# A helical minibinder against a DUF1874 domain-containing protein

The target is a DUF1874 domain-containing protein, and the starting design is a 76-residue minibinder.

Target sequence: MNLISKEETMLYILNSFPNSLYPTTPGGVITSTCISEKEARTLLSTIEWTSALGHLSTAELLSTRLGVDLNVNRVQVPSGAEYLVALFVSPRRLAEGEKWLEEDILNFNINYILVK

Starting binder sequence: SERAKLEVMFHFMEIEINLYKQQGVEGVEIFEQIYEQNQFILDEIDDDDEEEFEYLEQELQQFVQDFQQFLQQQQQ

In silico complex, binder last:
């Protein structure tokens, strides 16, 4: 039972940079920091987070890489939150009808960007 | 087909992103990465899943608008 809910500070997990990440207040500051996958996994184990991933394929890929169960959640993220942005490039193009193998997913290059 | 329609849209965006990348426009790399992720997503959609194609098309339209706004900011 939670006696205190911390709803105004939530880490959102994304695979894009929506316009809502930018401050709307003059003089507002956004910081972005590239972090390692190990640091991203540690972050997800230590703070409260929510998926904002819009596609099952992306959610499954990042769940495998980050070791947590990310769900598809098609929401607009609020401004002023904290964000973990995962940007990846697949190692190759799939042929028609082909599916990614687990070893391919482990070889994706993923850049993790912590945005505050 | 829905897939073929999106493939054409992606090809157009690939050409534009590469054009500005060749010009050395700073910040294009983020759009290139997002483009590559969208291609991954497209590759994973089952051909009969019209709802998912429609959702991805809407996201691509927003991506095009965001890229055009980014390019306009570079003219400053």
């Amino acid at each position: 039972m939670n006696l205190i809910s911390k709803e105004e500070t939530m880490l959102y997990i994304l695979n894009s940079f929506p316009n809502s990440l930018y401050p709307t207040t003059p003089g507002g500051v956004i910081t972005s920091t590239c972090i390692s996958e190990k640091e991203a996994r540690t972050l997800l184990s230590t703070i409260e987070w929510t998926s904002a991933l819009g596609h099952l394929s992306t959610a499954e890929l990042l769940s495998t890489r980050l070791g947590v169960d990310l769900n598809v959640n098609r929401v607009q993220v609020p401004s002023g939150a904290e964000y973990l942005v995962a940007l990846f490039v697949s190692p190759r193009r799939l042929a028609e009808g082909e599916k990614w193998l687990e070893e391919d997913i482990l070889n994706f290059n993923i850049n993790y960007i912590l945005v505050k | 087909s829905e897939r073929a329609k999106l493939e054409v849209m992606f090809h157009f965006m690939e050409i534009e992103i590469n054009l500005y990348k060749q010009q050395g426009v700073e910040g294009v790399e983020i759009f290139e990465q997002i483009y590559e992720q969208n291609q991954f997503i497209l590759d994973e959609i089952d051909d009969d899943d019209e709802e998912e194609f429609e959702y991805l098309e809407q996201e691509l339209q927003q991506f095009v608008q965001d890229f055009q706004q980014f390019l306009q900011q570079q003219q400053q």

All structures and binding outcomes here come from computed models of the complex, and none has been measured.

The binder docks through its second and third helices. Along helix 2, I30, Q33 and E36 rest on target F17, L87 and V89, Q37 hydrogen-bonds to the target backbone, and F40 lies among aromatic and aliphatic side chains. Helix 3 gathers around target H55 and R74. Each trial edits the parent, the best design up to that point.

## Trial 1: Q33S, I34L, Q37I, F40M

In the parent, Q33 touches target L87, and I34 grazes F17 and L87. Q37 packs against target L87 and F88 and hydrogen-bonds to the backbone of N15 and F88. F40 meets target S57, L61, F88, W100 and F108.

Introducing these edits lowers the predicted affinity. The binder shifts: S33 bonds to the backbone of target F88, L34 meets S16, and I37 packs on T58 and F88 without the old hydrogen bonds. M40 reaches target I105 but loses L61 and F88, suggesting that a flexible chain fills this site less well than a ring.

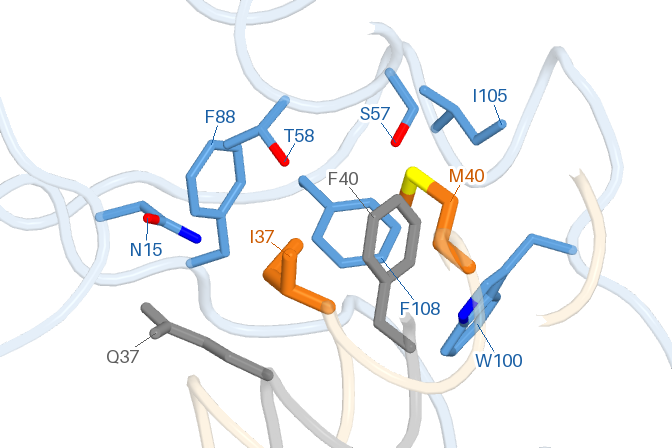
F40M and Q37I near target N15, F88, W100 and F108, with old side chains gray, new ones orange and target residues blue. These views use one predicted model apiece and draw its polar contacts as dashes; the description keeps to bonds found in a majority of the models.

## Trial 2: E36W, F40K, E44M

Binder E36 lies on target V89, F40 in the aromatic cluster, and E44 against S57 and W100.

This form is predicted to perform worse than the parent. In a shifted pose, W36 meets target R93, K40 touches only F88 and S90, and M44 lies on S57, F88 and I105. Binder Y55 and L56 leave target H55. Lysine probably cannot replace the ring's nonpolar packing.

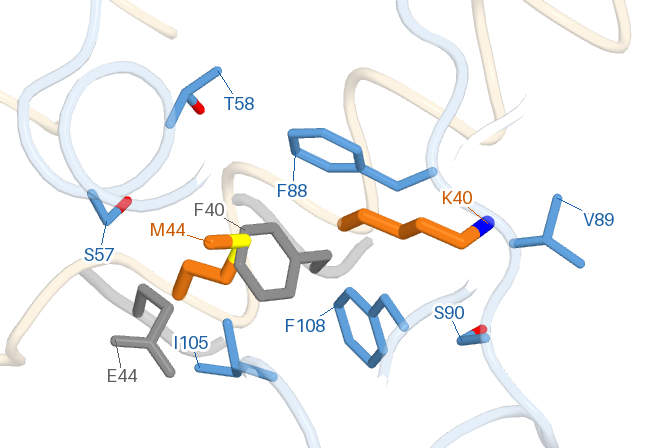
F40K and E44M near target S57, F88, S90 and I105.

## Trial 3: Q37K, F40D, Y55E

Binder Q37 and F40 flank target F88, while Y55 rests on target H55 and R74.

Swapping in these charged residues is expected to leave a far weaker binder. No reliable pose emerges. Two rings are gone, and charges at packed positions would likely be costly to strip of water.

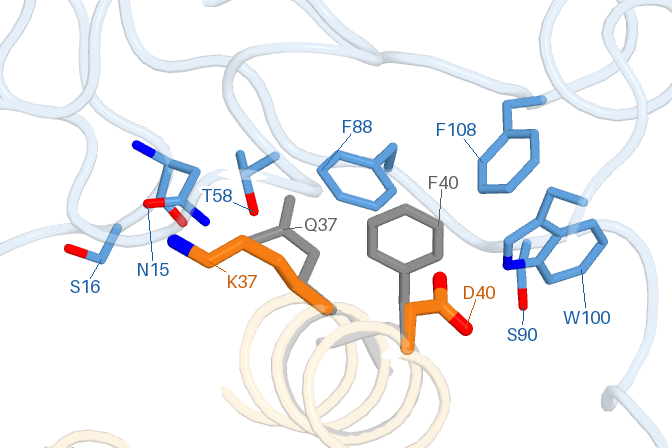
F40D and Q37K laid onto the parent's pose, near target N15, F88 and W100.

## Trial 4: I30D, Q33A, Q37N, F40A

These helix 2 positions form a stripe, running from I30 on target F17 and L87 to F40 beside target W100 and F108.

According to the prediction, the edits make the binder far worse at holding the target, and its placement is uncertain. Shorter side chains plausibly leave gaps along the stripe, while D30 brings a charge to a greasy patch.

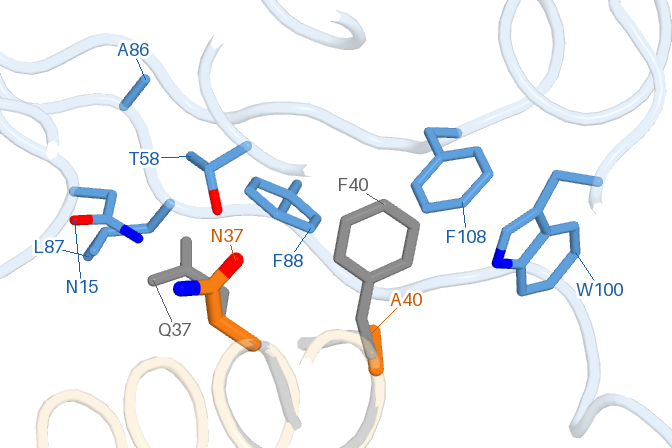
F40A and Q37N laid onto the parent's pose, near target L87, F88 and F108.

## Trial 5: Q33E, Q37K, F40E

The parent's Q33, Q37 and F40, all uncharged, cover target L87, F88 and the adjoining aromatic cluster.

The variant shows sharply reduced binding in the model, with no dependable docking. This largely nonpolar surface probably offers the new charges little compensation for lost water.

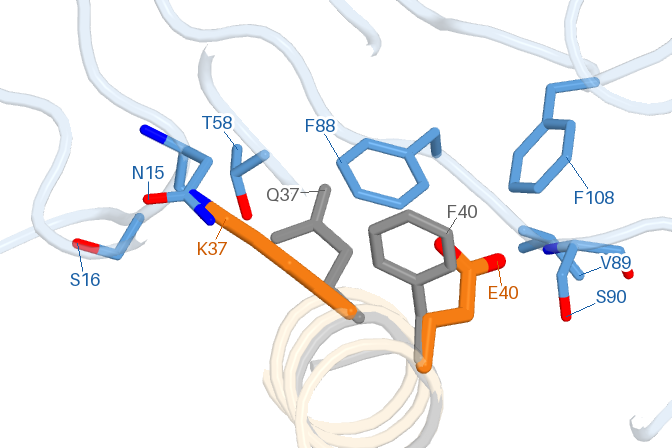
F40E and Q37K laid onto the parent's pose, near target N15, F88 and F108.

## Trial 6: Q37T, I41H, D46W

Binder Q37 bonds to the target backbone, and I41 leans on target H55. D46, in a loop, has no steady partner.

Set against the parent, this variant is predicted to be a much weaker binder and finds no settled position. Threonine may be too short for glutamine's bonds, and histidine may pack less well than isoleucine, but the effects cannot be separated.

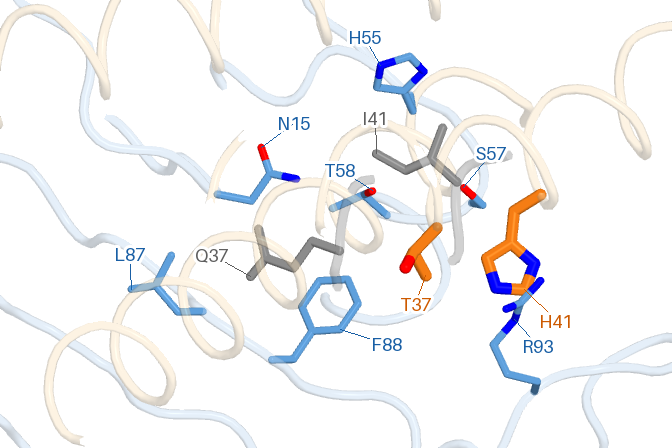
I41H and Q37T laid onto the parent's pose, near target N15, H55 and T58.

## Trial 7: Q33E, Q37E, Y55E

Both binder glutamines touch target L87, and Y55 lies against target H55 and R74.

Introducing the glutamates greatly lowers the predicted affinity, leaving the complex ill-defined. Glutamate has glutamine's shape but cannot donate side-chain hydrogen bonds, and it may suit L87 poorly. Any attraction between E55 and target R74 appears insufficient.

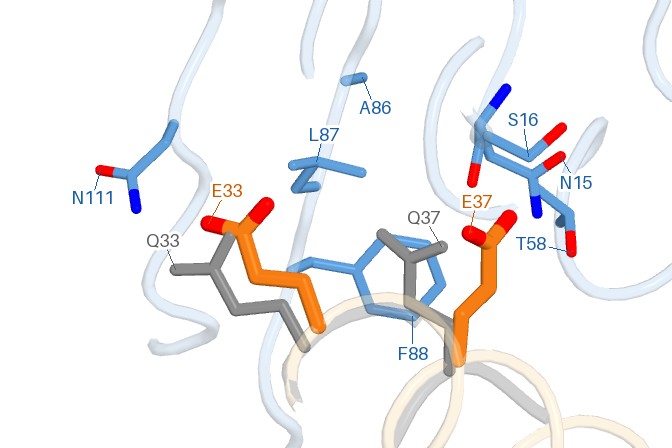
Q37E and Q33E laid onto the parent's pose, near target L87, F88 and N111.

## Trial 8: Q37R, Q39N, F40D, Y55E

Binder Q37 and F40 pack on target F88, and Y55 on H55 and R74. Q39 makes no lasting contact.

This form performs far worse than the parent in the prediction and has no credible pose. It shares F40D and Y55E with trial 3, and arginine in place of lysine at 37 brings no rescue.

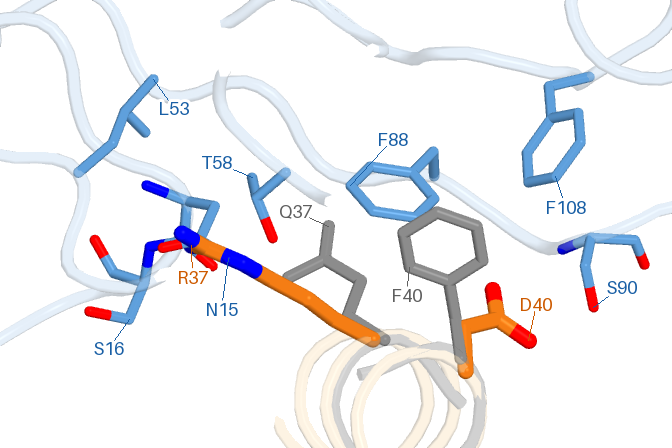
F40D and Q37R laid onto the parent's pose, near target N15, F88 and F108.

## Trial 9: R3D, E44D, D46E

Of these binder residues, only E44 touches the target steadily, at S57 and W100.

Swapping in this set is predicted to leave a much weaker binder, without a reliable docking. Aspartate at 44 may fall short of W100, and R3D makes an acidic binder more negative still. The contacts alone do not explain so large a loss.

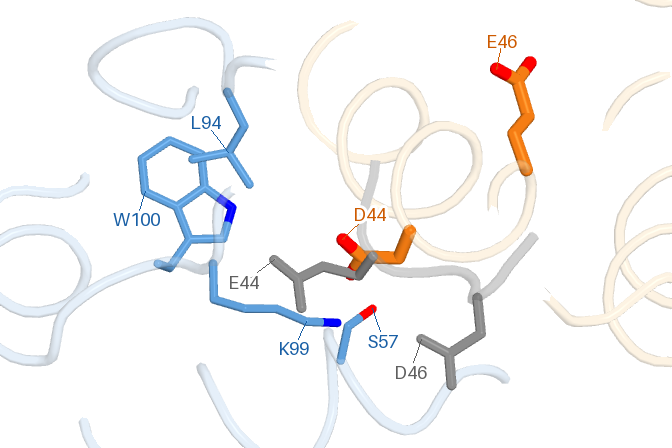
E44D and D46E laid onto the parent's pose, near target S57, K99 and W100.

## Trial 10: L56I, E59K, Q69S

Binder L56 and E59 both pack on target H55, and E59 also hydrogen-bonds to it. Q69 just brushes target N19.

By the prediction, these edits make the binder far worse at holding the target, with no clear pose. Lysine cannot accept a hydrogen bond as glutamate can, so losing the grip on H55 is a plausible cause.

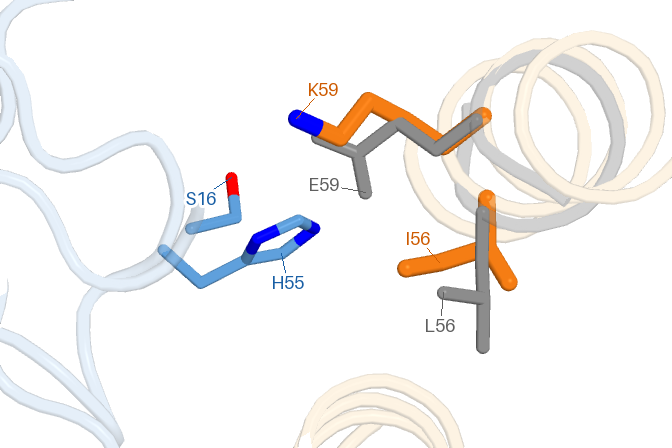
E59K and L56I near target S16 and H55.

## Trial 11: Q33E, Q37E, Q39K, Y55E

The glutamates of trial 7 again replace binder residues on target L87, F88, H55 and R74. They are joined by lysine at 39, which has no steady partner in the parent.

The variant shows greatly reduced predicted binding and cannot be placed reliably. A positive charge at 39 does not offset the likely cost of acids at packed positions.

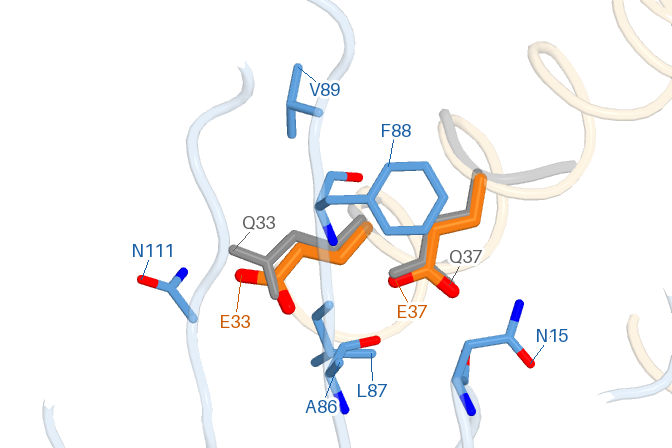
Q37E and Q33E laid onto the parent's pose, near target N15, L87 and F88.

## Trial 12: Q33N, I34L, D47K, L56Q

Binder Q33 and, faintly, I34 touch target L87, while L56 packs on H55. D47 has no regular contact.

Compared with the parent, this is a far weaker binder in the model, and its position is unresolved. A shorter residue at 33 and a polar one at 56 may loosen both helices at once.

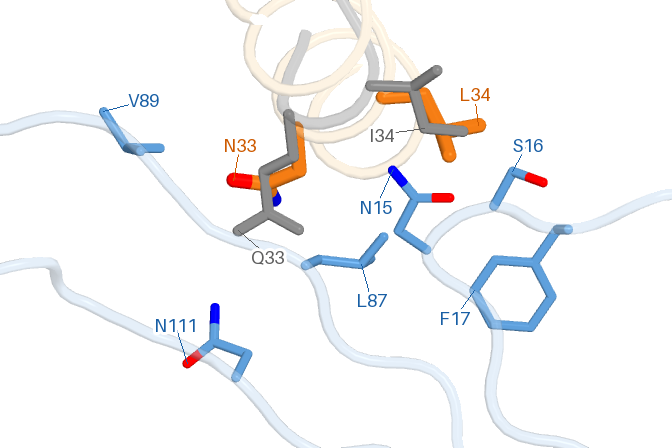
Q33N and I34L laid onto the parent's pose, near target F17, L87 and N111.

## Trial 13: E36K, D43S, D47L

Binder E36 rests on target V89, D43 skims L94, and D47 has no steady partner.

Introducing these edits sharply lowers the predicted affinity, and no convincing complex forms. The old contacts explain little. Each edit removes an acid, however, which may weaken attraction to the target loop bearing R93 and K99.

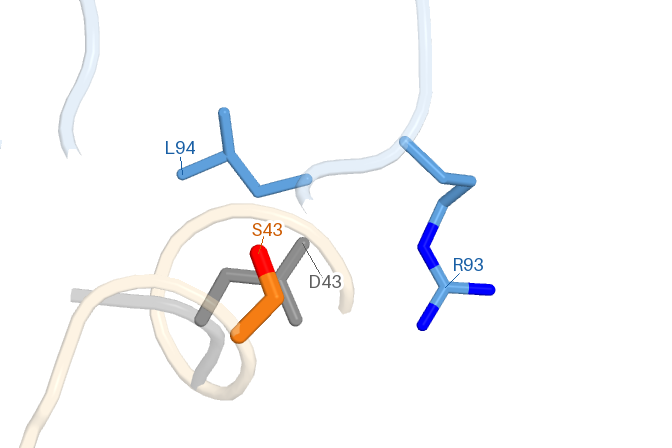
D43S laid onto the parent's pose, near target R93 and L94.

## Trial 14: I30L, Q39V, I41E

Binder I30 packs on target F17 and L87, and I41 on H55. Q39 has no consistent contact.

The new form is predicted to perform far worse than the parent, with no trustworthy pose. I41E is a likely contributor because it puts a charge at a packed position, and valine at 39 is also a poorer helix former than glutamine.

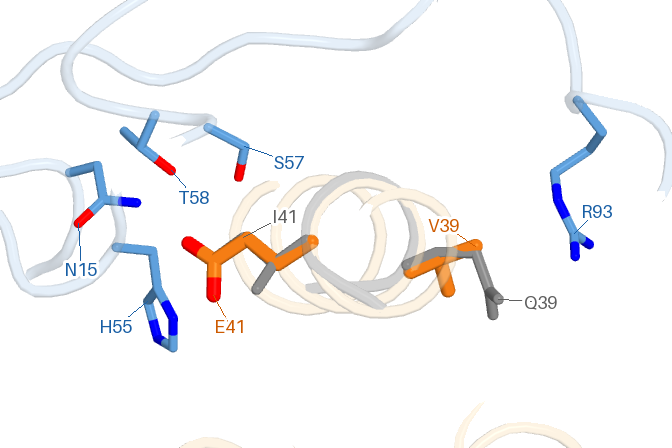
I41E and Q39V laid onto the parent's pose, near target H55, T58 and R93.

## Trial 15: I30L, Q37V, Y55F

Binder I30 touches target F17 and L87, Q37 bonds to the backbone of N15 and F88, and Y55 lies on H55 and R74.

Swapping in these residues is predicted to leave a stronger binder, which becomes the parent. L30 keeps target F17. V37 gives up the hydrogen bonds and packs on target N15, L87 and F88, while F55 adds G54 to its contacts. Binder I34 now packs on target S16 and L87, and Q33 bonds to N111.

Compact nonpolar packing seems able to replace glutamine's bonds, though no edit can be credited alone. Hydrophobicity at 37 is no guarantee, since trial 1 has isoleucine there. The presence of I30L here also suggests that trial 14 suffers from its other edits.

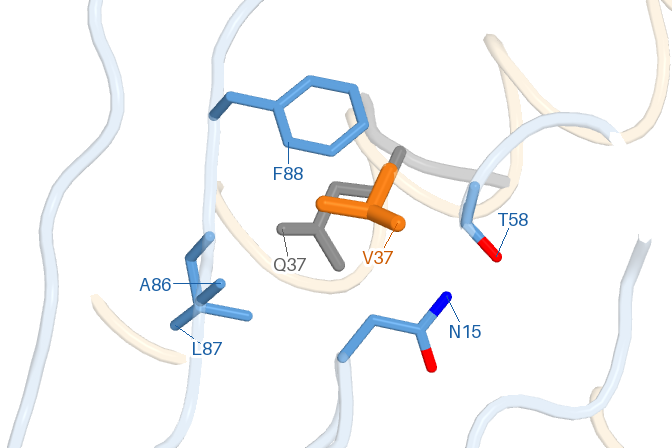
Q37V near target N15, T58, L87 and F88.

## Trial 16: L19F, Q23N, L60F, F63L

Binder L19 and Q23 lie in helix 1, and L60 and F63 in helix 3. None touches the target steadily.

According to the prediction, these edits make the binder better at holding the target, and they are carried forward. The new residues make no steady target contact either, so contacts do not explain the gain. Repacking between the binder's helices may position its binding face better.

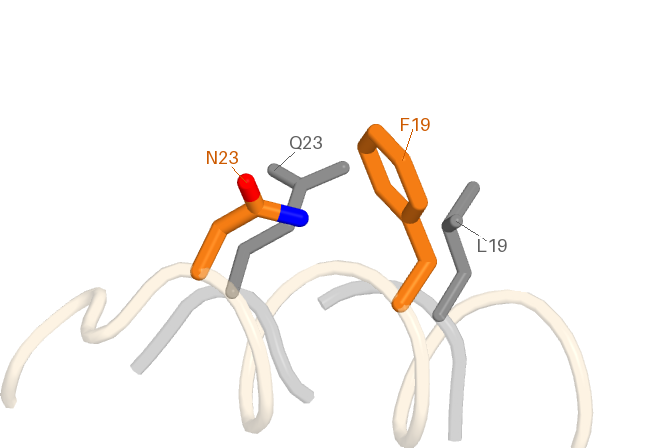
L19F and Q23N, with no target residue near enough to be drawn.

## Trial 17: F40L, E52W, F55Q, Q69L

In the current parent, F40 meets target S57, T58, L61, F88, W100 and F108. Binder E52 forms a salt bridge with target R74, F55 covers G54, H55 and R74, and Q69 grazes N19.

The variant shows much poorer computed binding. It adopts a different pose, in which none of the new residues holds a steady contact. Losing both rings and the salt bridge probably removes too much of what fixes the orientation.

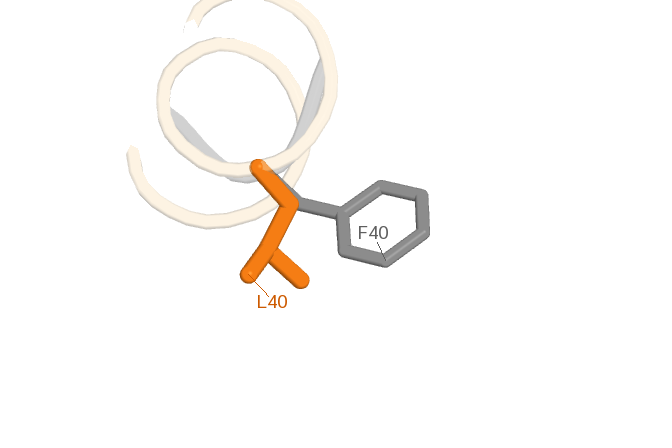
F40L with the parent binder laid onto the new pose and no target residue near enough to be drawn.

## Trial 18: F19L, V37E, F40E

Binder F19 has no steady target contact, V37 packs on target N15, L87 and F88, and F40 occupies the aromatic cluster.

Set against the parent, this variant is predicted to be far weaker, with no reliable pose. Carboxylates on either side of target F88 are the likely cause, and they obscure any effect of restoring L19.

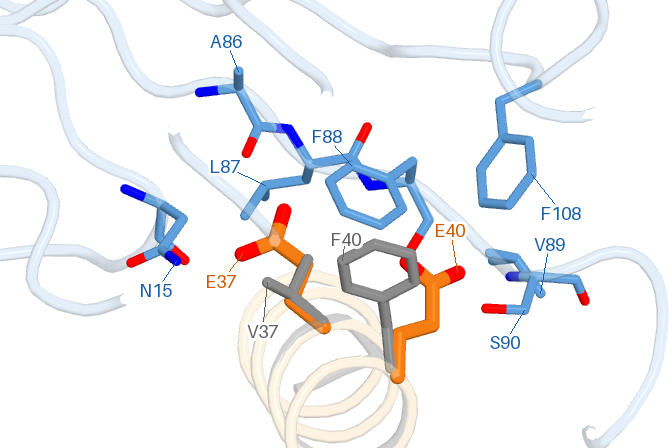
F40E and V37E laid onto the parent's pose, near target L87, F88 and F108.

## The final design

The best design comes from trial 16 and carries L19F, Q23N, I30L, Q37V, Y55F, L60F and F63L. Its interface is modelled with confidence, and its predicted binding is far better than the starting design's.

Final binder sequence: SERAKLEVMFHFMEIEINFYKQNGVEGVELFEQIYEVNQFILDEIDDDDEEEFEFLEQEFQQLVQDFQQFLQQQQQ

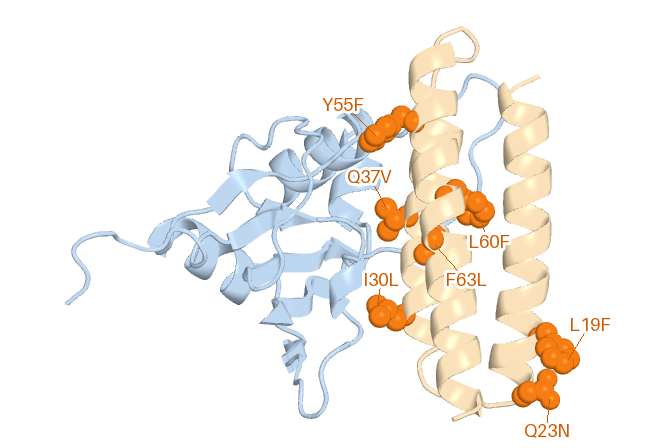
The final complex, with the target pale blue, the binder pale orange and side chains that differ from the start as orange spheres.

## What this target wants

The predictions favor a mostly nonpolar stripe on binder helix 2: L30, I34 and a compact V37 over target F17, L87 and F88, then F40 in the aromatic cluster and I41 against H55 and T58. Uncharged Q33 covers target L87 while bonding to N111. Every variant that replaces F40 fares worse, though always with other edits present.

On helix 3, they favor a ring at 55 and leucine at 56 against target H55, with E59 bonding to that histidine and E52 pairing with R74. Acids suit the rim, where in the final model binder E7 and D43 pair with target R93, and E44 and D46 with K99. Packing within the binder may matter too.

The predictions argue against charges at binder positions 33, 37, 40, 41 and 55, against shrinking F40, and against stripping acids from the rim or from beside target H55.